A binder for this site on a putative kinase from Kribbella had to solve a mixed chemical problem. The largely helical surface presented aliphatic and aromatic side chains, which favor burial, among acidic and basic ones, which need water or a polar partner. The starting design was a 74-residue minibinder that approached it with two helices.

Target: MTRQPTLFLTVGLPCTGKTTAARRIEIEHQALRLTKDEWVKALYGHENPPAAQRVIEGRLIQIGLRSLELGNNVVIDYGLWSRDERSALRQAAADIGAKVEMRYFELAATEQRKRLDQRQAEAPHTTWPMSDEELAEWAASIDIPTPGELDGTEPIDDPPAGFATWAEWRNHHWPPTAS

Starting design: MRDKKERREFVLAAEDLMDALEEAAEYGADLKYGKKAFELLVAWADGRSPKDYEEYSKLVKDFKEEIKEAKKKK

Predicted starting complex, target first:
């Protein structure tokens, strides 16, 4: 039995099984699962304006952190490609007295090729081949978690220059409309 | 210490809204009440009073009626 709530962070590129794992955590740990893409899609359909998306992400973080404060486990299933995003959430959990468990999901090169070959074979007229350059751009976009970040032994970074606290940075990066 | 009732109610409120939003998307239901409920849930997360909690429940009820109406059109 956990005596303090846990904030679960699922980290990874699209198509890595990240959300499937978030659904398992939801069931196994009785966690509120906040998969941002589900909320954005339900609220805005196929249109996904960038500014509205950041606001929704911030609102869901407020919901998640409040639930955590109340003693519930929470899964934030956003992708969290930026180390700053992960540090902000690690600090928010620490301020609440909650644990953090980070799960990193990666796609091995052989599995990437297998999935691409399968997509092209199954739907050759409706799929777009993904170039090696496009795959490299995705891989280059993520700050890969270090082992110390994943197991929680690495100290949380100081906020970037211009921000006194991670809460200030978080509200700038994910500005909720509530208040 | 925090109220065990509020802990359970808040999580159930968030889950109930997400379930309703998913169903609304499936049937093309009007989202007006669902969007308003989301705004109140966010305000509740930010420490708004219990009055907003009662209004939230009414909004979700009205949202579920919109979903029922959308289902009748299938």
């Amino acid at each position: 039995m956990t005596r303090q709530p846990t904030l679960f962070l699922t980290v990874g590129l699209p198509c890595t099984g990240k959300t499937t794992a978030a659904r398992r955590i939801e069931i196994e740990h009785q966690a509120l699962r906040l998969t941002k893409d589900e909320w954005v899609k339900a609220l805005y359909g196929h249109e996904n304006p960038p500014a509205a998306q950041r606001v929704i992400e911030g609102r869901l973080i407020q919901i998640g952190l409040r639930s955590l404060e109340l003693g519930n486990n929470v899964v934030i299933d956003y992708g969290l490609w930026s180390r700053d995003e992960r540090s902000a959430l690690r600090q928010a959990a620490a301020d609440i007295g909650a644990k953090v468990e980070m799960r990193y999901f990666e796609l091995a090169a052989t599995e990437q090729r297998k999935r691409l070959d399968q997509r092209q074979a199954e739907a050759p007229h409706t799929t777009w081949p993904m170039s090696d350059e496009e795959l490299a751009e995705w891989a280059a976009s993520i700050d890969i978690p270090t082992p110390g970040e994943l197991d929680g032994t690495e100290p949380i970074d100081d906020p970037p220059a211009g921000f006194a606290t991670w809460a200030e940075w978080r509200n700038h990066h994910w500005p909720p409309t509530a208040s | 210490m925090r109220d065990k009732k509020e802990r359970r109610e808040f999580v159930l409120a968030a889950e109930d809204l997400m379930d309703a939003l998913e169903e609304a998307a499936e049937y093309g239901a009007d989202l007006k009440y669902g969007k308003k409920a989301f705004e109140l849930l966010v305000a509740w997360a930010d420490g708004r009073s219990p009055k907003d909690y009662e209004e939230y429940s009414k909004l979700v009820k009205d949202f579920k009626e919109e979903i029922k109406e959308a289902k009748k059109k299938k």

All structures and binding effects were computed rather than measured. At each step, substitutions were made in the best binder so far, called the parent, and the variant was compared with it.

## Step 1: E22Q + A45G

With E22Q + A45G in place, the binder was predicted to bind far worse. On helix 1, Q22 replaced a like-charge approach to target E38 with a hydrogen bond. On helix 2, however, A45 had packed against target Q62, I63 and R66, whereas G45 only grazed Q62 and R66. The pose shifted, and binder L17 lost target W39. Glycine removes a methyl group and destabilizes helices, which may have outweighed the new bond.

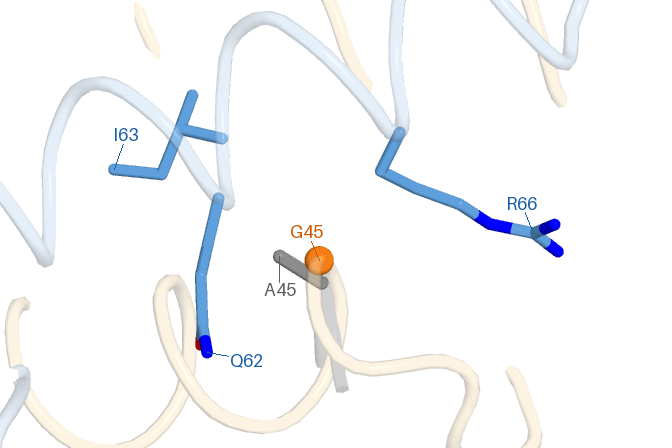
A45G beside target Q62, I63 and R66, with the old side chain gray, the new one orange and target residues blue. Dashes in these pictures mark polar contacts in a single prediction; the text follows the consensus of the predictions, so the two can differ.

## Step 2: E6D + E22N

Binding was evaluated for E6D + E22N, which was predicted to hurt it severely. E6, on helix 1, had formed a salt bridge with target R66 and packed against target L70. Aspartate kept the charge but, one methylene shorter, lost the bridge and scarcely reached L70. N22 merely brushed target E38 and A42, while binder R7 lost its backbone hydrogen bond to target N72 and binder L17 again left target W39.

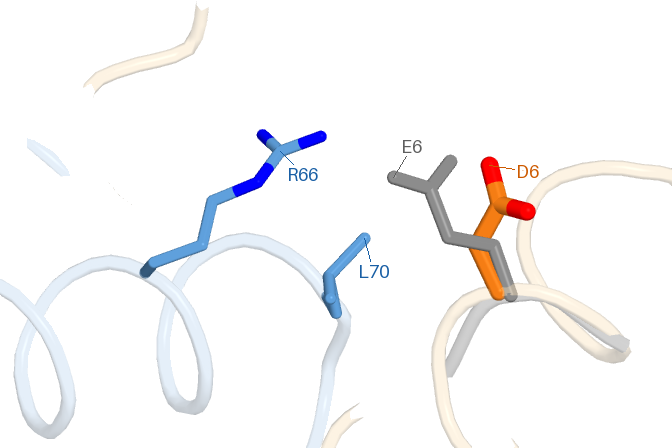
E6D with target R66 and L70.

## Step 3: F38Y + D46R

When F38Y + D46R was present, the binder's hold was expected to loosen greatly. Both positions lay on helix 2. F38 had nestled among target W39, L43, R59, L60 and I63, but Y38 no longer reached L60 or I63, perhaps because its hydroxyl was poorly suited to burial. R46 packed against and hydrogen-bonded to target Q62, which D46 had only skimmed. Binder R7 lost its backbone bond to target N72.

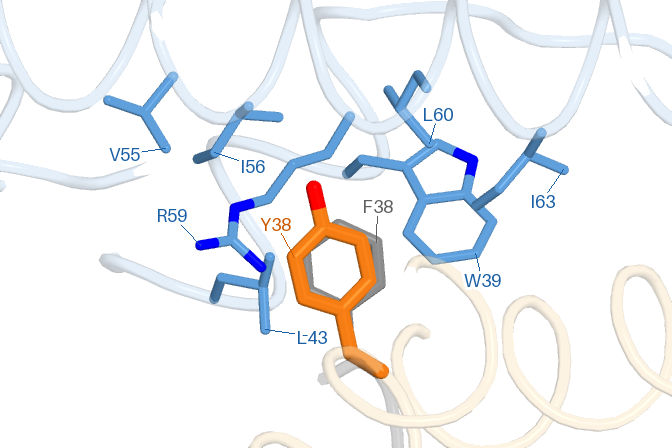
F38Y among target W39, L43, R59, L60, I63 and their neighbors.

## Step 4: R7T + V42Q

Next to the parent, the R7T + V42Q variant bound far worse in the model. R7, on helix 1, had lain along target L70, G71 and N72. The shorter T7 reached only L70, bonding to its backbone, and binder E6 lost its packing there. On helix 2, Q42 retained valine's contact with target R59 and hydrogen-bonded to target Q62, while binder K35 bonded to the backbone of target L43. These polar gains apparently did not offset the lost packing.

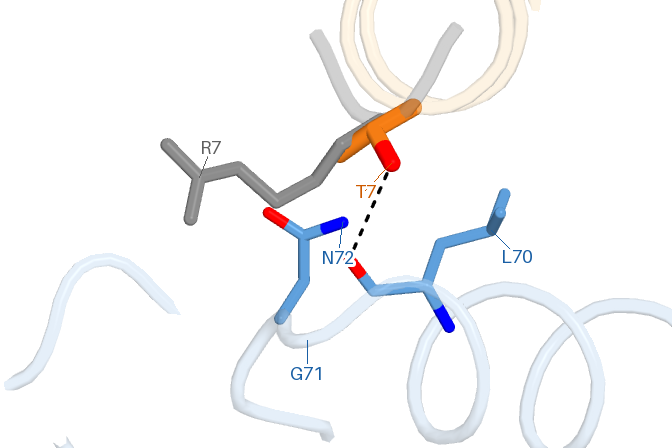
R7T beside target L70, G71 and N72.

## Step 5: V11Y + A45E

With V11Y + A45E in place, predicted binding was much weaker, and the binder adopted a different pose. V11, on helix 1, had touched target N72, but Y11 lay against target A42, L43, Y44 and G45. Binder E45 met target K41 instead of the patch that alanine had covered. Either larger side chain might have been incompatible with the original fit.

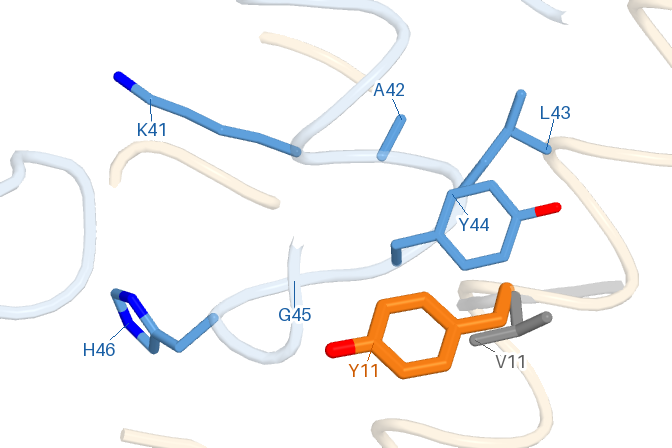
V11Y near target residues K41 to H46, with the old binder laid onto the new pose.

## Step 6: R2W + A45L

Binding was evaluated for R2W + A45L, which impaired it sharply in the prediction. No reliable pose emerged, so the new contacts could not be read. R2, in the N-terminal loop, had packed against target E69 and hydrogen-bonded to its backbone. Leucine preserved the nonpolar character of binder position 45 but may have been too bulky there.

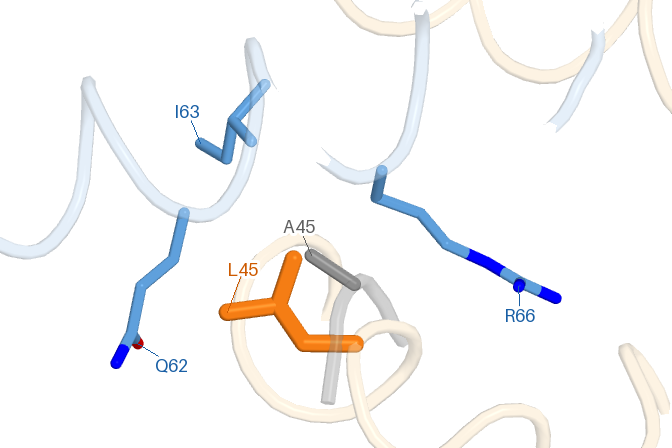
A45L with target Q62, I63 and R66.

## Step 7: R2Q + R7Y

Given R2Q + R7Y, the binder's grip was expected to slacken considerably. Q2 made no persistent contact in place of arginine's interaction with target E69. Y7 packed against target N72 but gave up the backbone hydrogen bond and the contacts with target L70 and G71. A rigid ring probably could not follow this loop as the flexible arginine had.

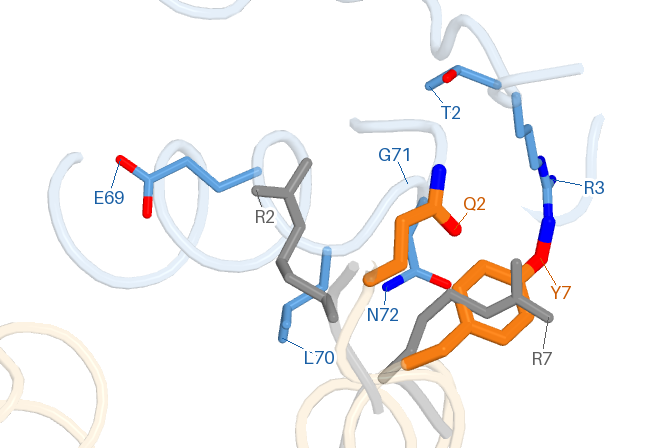
R7Y and R2Q near target E69, L70, G71 and N72.

## Step 8: R7M + L31F

Compared with the parent, the R7M + L31F variant was modelled as a far poorer binder. Its placement was too uncertain to assign contacts. Methionine offered much of arginine's length without its polar tip, and phenylalanine added bulk on helix 2, where L31 had lightly touched target A42 and L43. Either change could have been responsible.

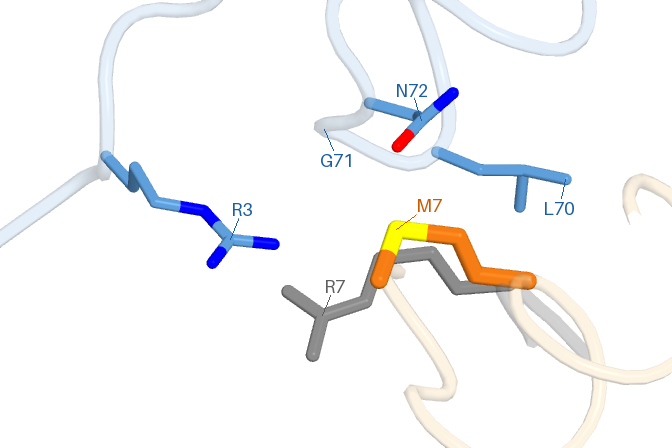
R7M near target L70, G71 and N72.

## Step 9: A45D + D46Y

With A45D + D46Y in place, the binder was predicted to bind much more weakly and had no dependable pose. D45 introduced a carboxylate where alanine had packed against target Q62, I63 and R66; despite the nearby arginine, burying that charge was plausibly costly. Y46 replaced a marginal contact with Q62. Every replacement of A45 had now accompanied a large predicted loss, although none was tested alone.

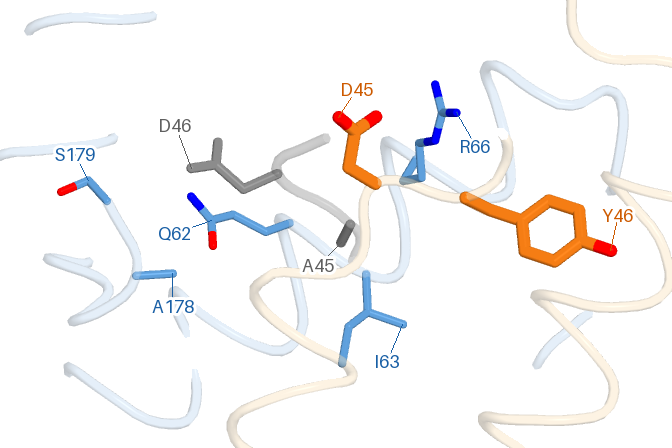
A45D and D46Y near target Q62, I63 and R66, with the variant laid onto the parent's pose.

## Step 10: E22V + F38A

Binding was evaluated for E22V + F38A, which was computed to damage it heavily. The variant could not be placed with confidence. V22 removed the charge near target E38, but A38 deleted the ring that had spanned target W39, L43, R59, L60 and I63. An unfilled hydrophobic patch was the likelier cause.

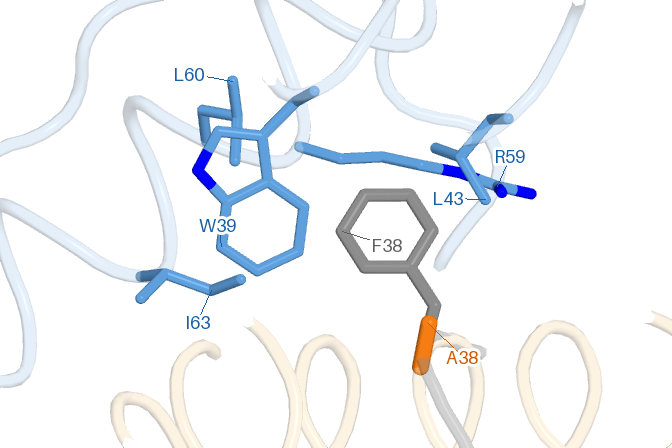
F38A among target W39, L43, R59, L60 and I63, with the variant laid onto the parent's pose.

## Step 11: L41E + D46E

When L41E + D46E was present, the predicted hold loosened drastically, leaving no trustworthy pose. L41, on helix 2, had packed against target I63, a poor partner for a carboxylate. That mismatch seemed more consequential than lengthening the acid at binder position 46, which had hardly met the target.

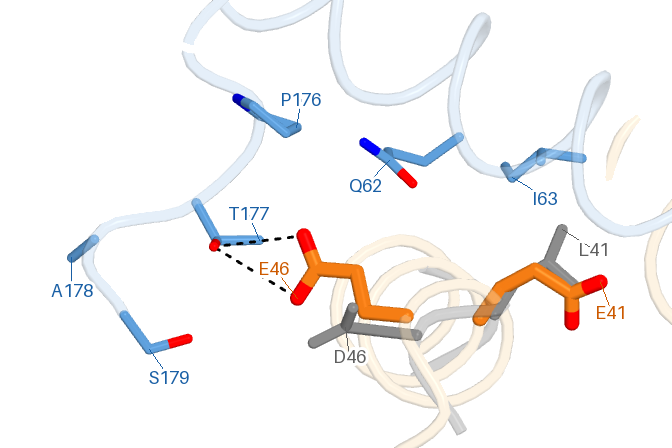
L41E and D46E near target Q62, I63 and residues P176 to S179.

## Step 12: A14T + E15R

Next to the parent, the A14T + E15R variant was predicted to bind better. On helix 1, A14 had touched only target L32, whereas T14 also reached target W39 and I63, suggesting that it filled spare room. E15 had faced the like charge of target E26; R15 formed a salt bridge with it and hydrogen-bonded to the backbone of target A31. Binder E22 also no longer lay close to target E38. Both substitutions plausibly contributed, and this variant became the parent.

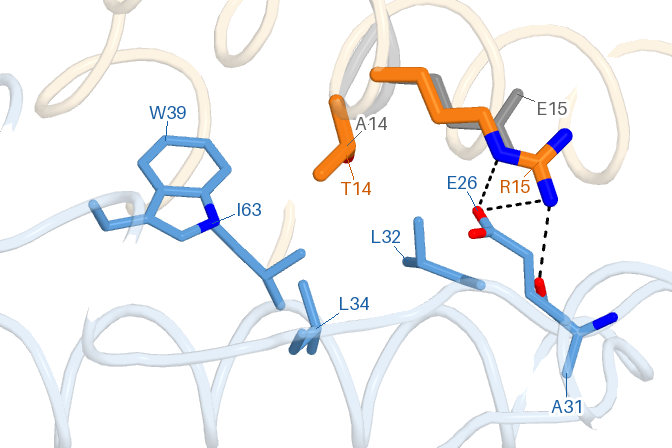
A14T and E15R with target E26, A31, L32, W39 and I63.

## Step 13: M18I + L31N

With M18I + L31N in place, predicted binding was about the same. On helix 1, I18 kept methionine's packing against target W39 but lost target E38. L31 had packed against target L43 in this parent, whereas N31 only brushed it and target A42. Binder E22 again approached target E38. The lost contacts appeared dispensable, and the parent was retained.

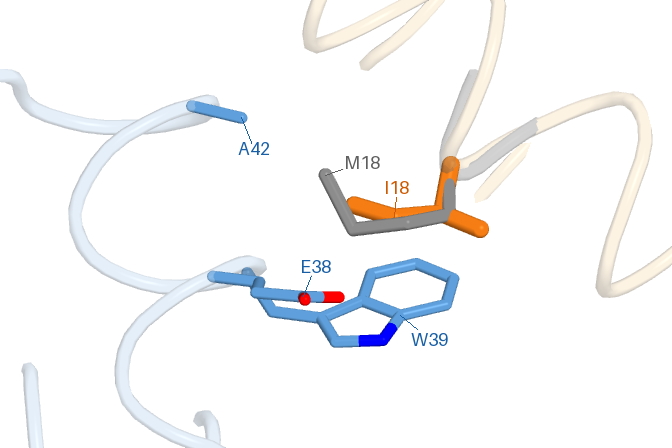
M18I beside target E38, W39 and A42.

## Step 14: F10L + L40A

Binding was evaluated for F10L + L40A, which was predicted to help it. On helix 1, L10 kept phenylalanine's contacts with target I63, R66 and S67 but relinquished target L70. Position 40, on helix 2, had no steady target contact before or after. Elsewhere on that helix, F38 gained target I56, V42 gained target Q62, and E39 formed a salt bridge with target R59. The smaller side chains may have let helix 2 settle more closely, though their effects were not separated. This variant became the parent.

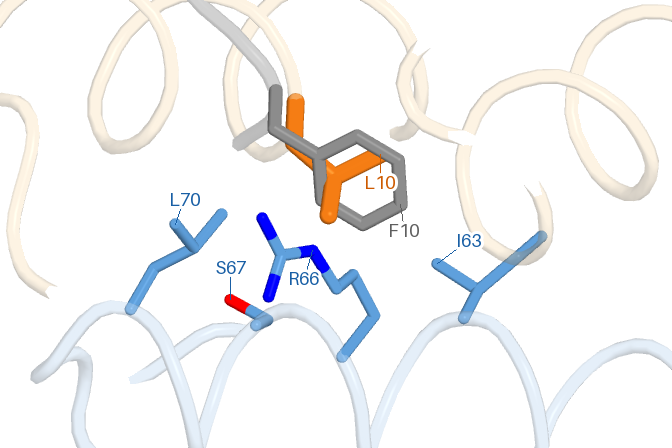
F10L with target I63, R66, S67 and L70.

## Step 15: M18F + R48K

Given M18F + R48K, the binder's hold was expected to stay much as it was. F18 packed against target E38 and W39, as methionine had. R48, in the loop after helix 2, had packed against target R66 despite their like charges. K48 made no lasting contact, so relief of repulsion may have balanced lost packing. Binder D46 gained a hydrogen bond to target Q62. The parent was kept.

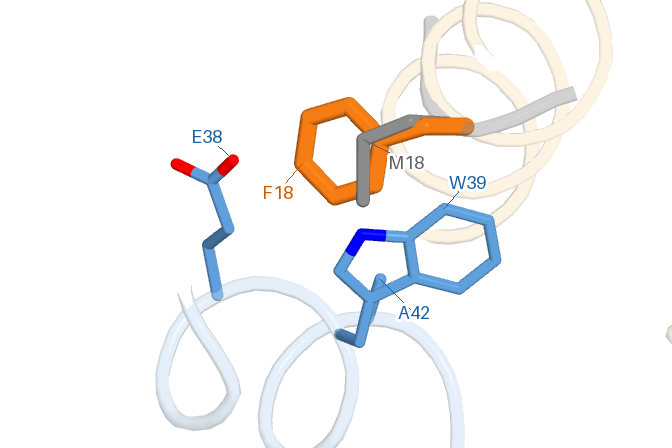
M18F beside target E38, W39 and A42.

## Step 16: K4E + R48K

Relative to the parent, the K4E + R48K variant bound about equally well in the model. Position 4, on helix 1, did not steadily engage the target with either charge. K48 again disengaged from target R66, and binder R7 gained a hydrogen bond to target N72. Positions 4 and 48 appeared peripheral, and neither substitution was carried forward.

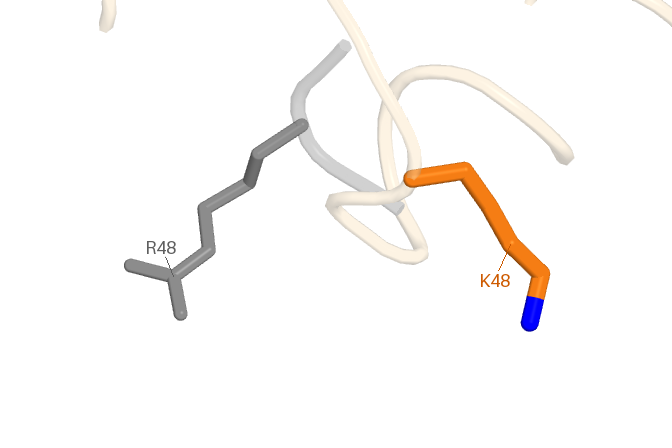
R48K, with the old binder laid onto the new pose and no target residue close enough to be drawn.

## Step 17: L10R + T14S

With L10R + T14S in place, the binder was predicted to bind far worse. R10 abandoned leucine's contacts with target I63, R66 and S67, possibly repelled by R66. S14, lacking threonine's methyl group, lost target L32 and I63 and only grazed target W39. The pose shifted, binder E6 lost target R66 and L70, and binder R7 lost its backbone bond to target N72. The parent was retained.

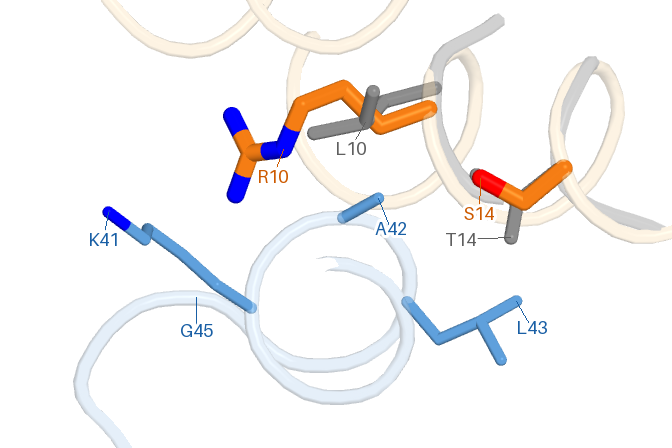
L10R and T14S near target K41, A42, L43 and G45, with the old binder laid onto the new pose.

## The final design and the target's preferences

The best design carried F10L + A14T + E15R + L40A. It had a confidently modelled interface and was predicted to bind far better than the start.

Final design: MRDKKERRELVLATRDLMDALEEAAEYGADLKYGKKAFEALVAWADGRSPKDYEEYSKLVKDFKEEIKEAKKKK

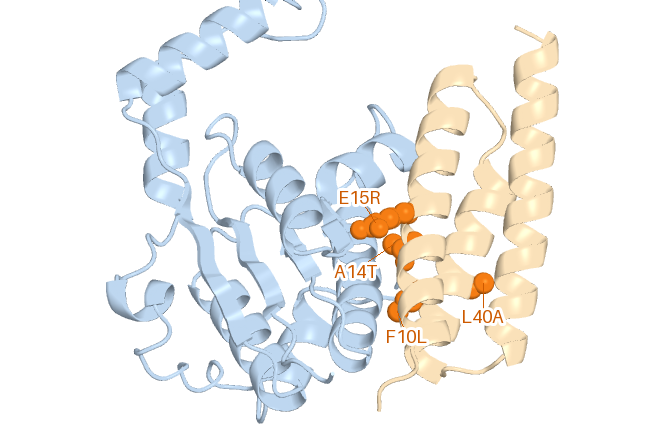
The final complex, with the target pale blue, the binder pale orange and side chains differing from the start shown as orange spheres.

Because substitutions came in pairs, preferences at single positions remained inferences. The predictions favored close nonpolar packing around target W39, L43 and I63. Binder position 38 suited phenylalanine, 10 and 41 leucine, 14 threonine and 45 alanine, supported by L17, L21 and V42. Position 18 accepted methionine, isoleucine or phenylalanine.

Around this core, the predictions favored long, complementary charged side chains: binder E6 against target R66, R15 against target E26 and E39 against target R59. Binder R7 was preferred along target L70 to N72.

They disfavored charge at binder positions 10, 41 and 45, either shrinking or enlarging A45, removing or hydroxylating the ring of F38, and shortening E6. Added hydrogen bonds or removal of the charge at binder position 22 did not rescue variants that gave up established contacts.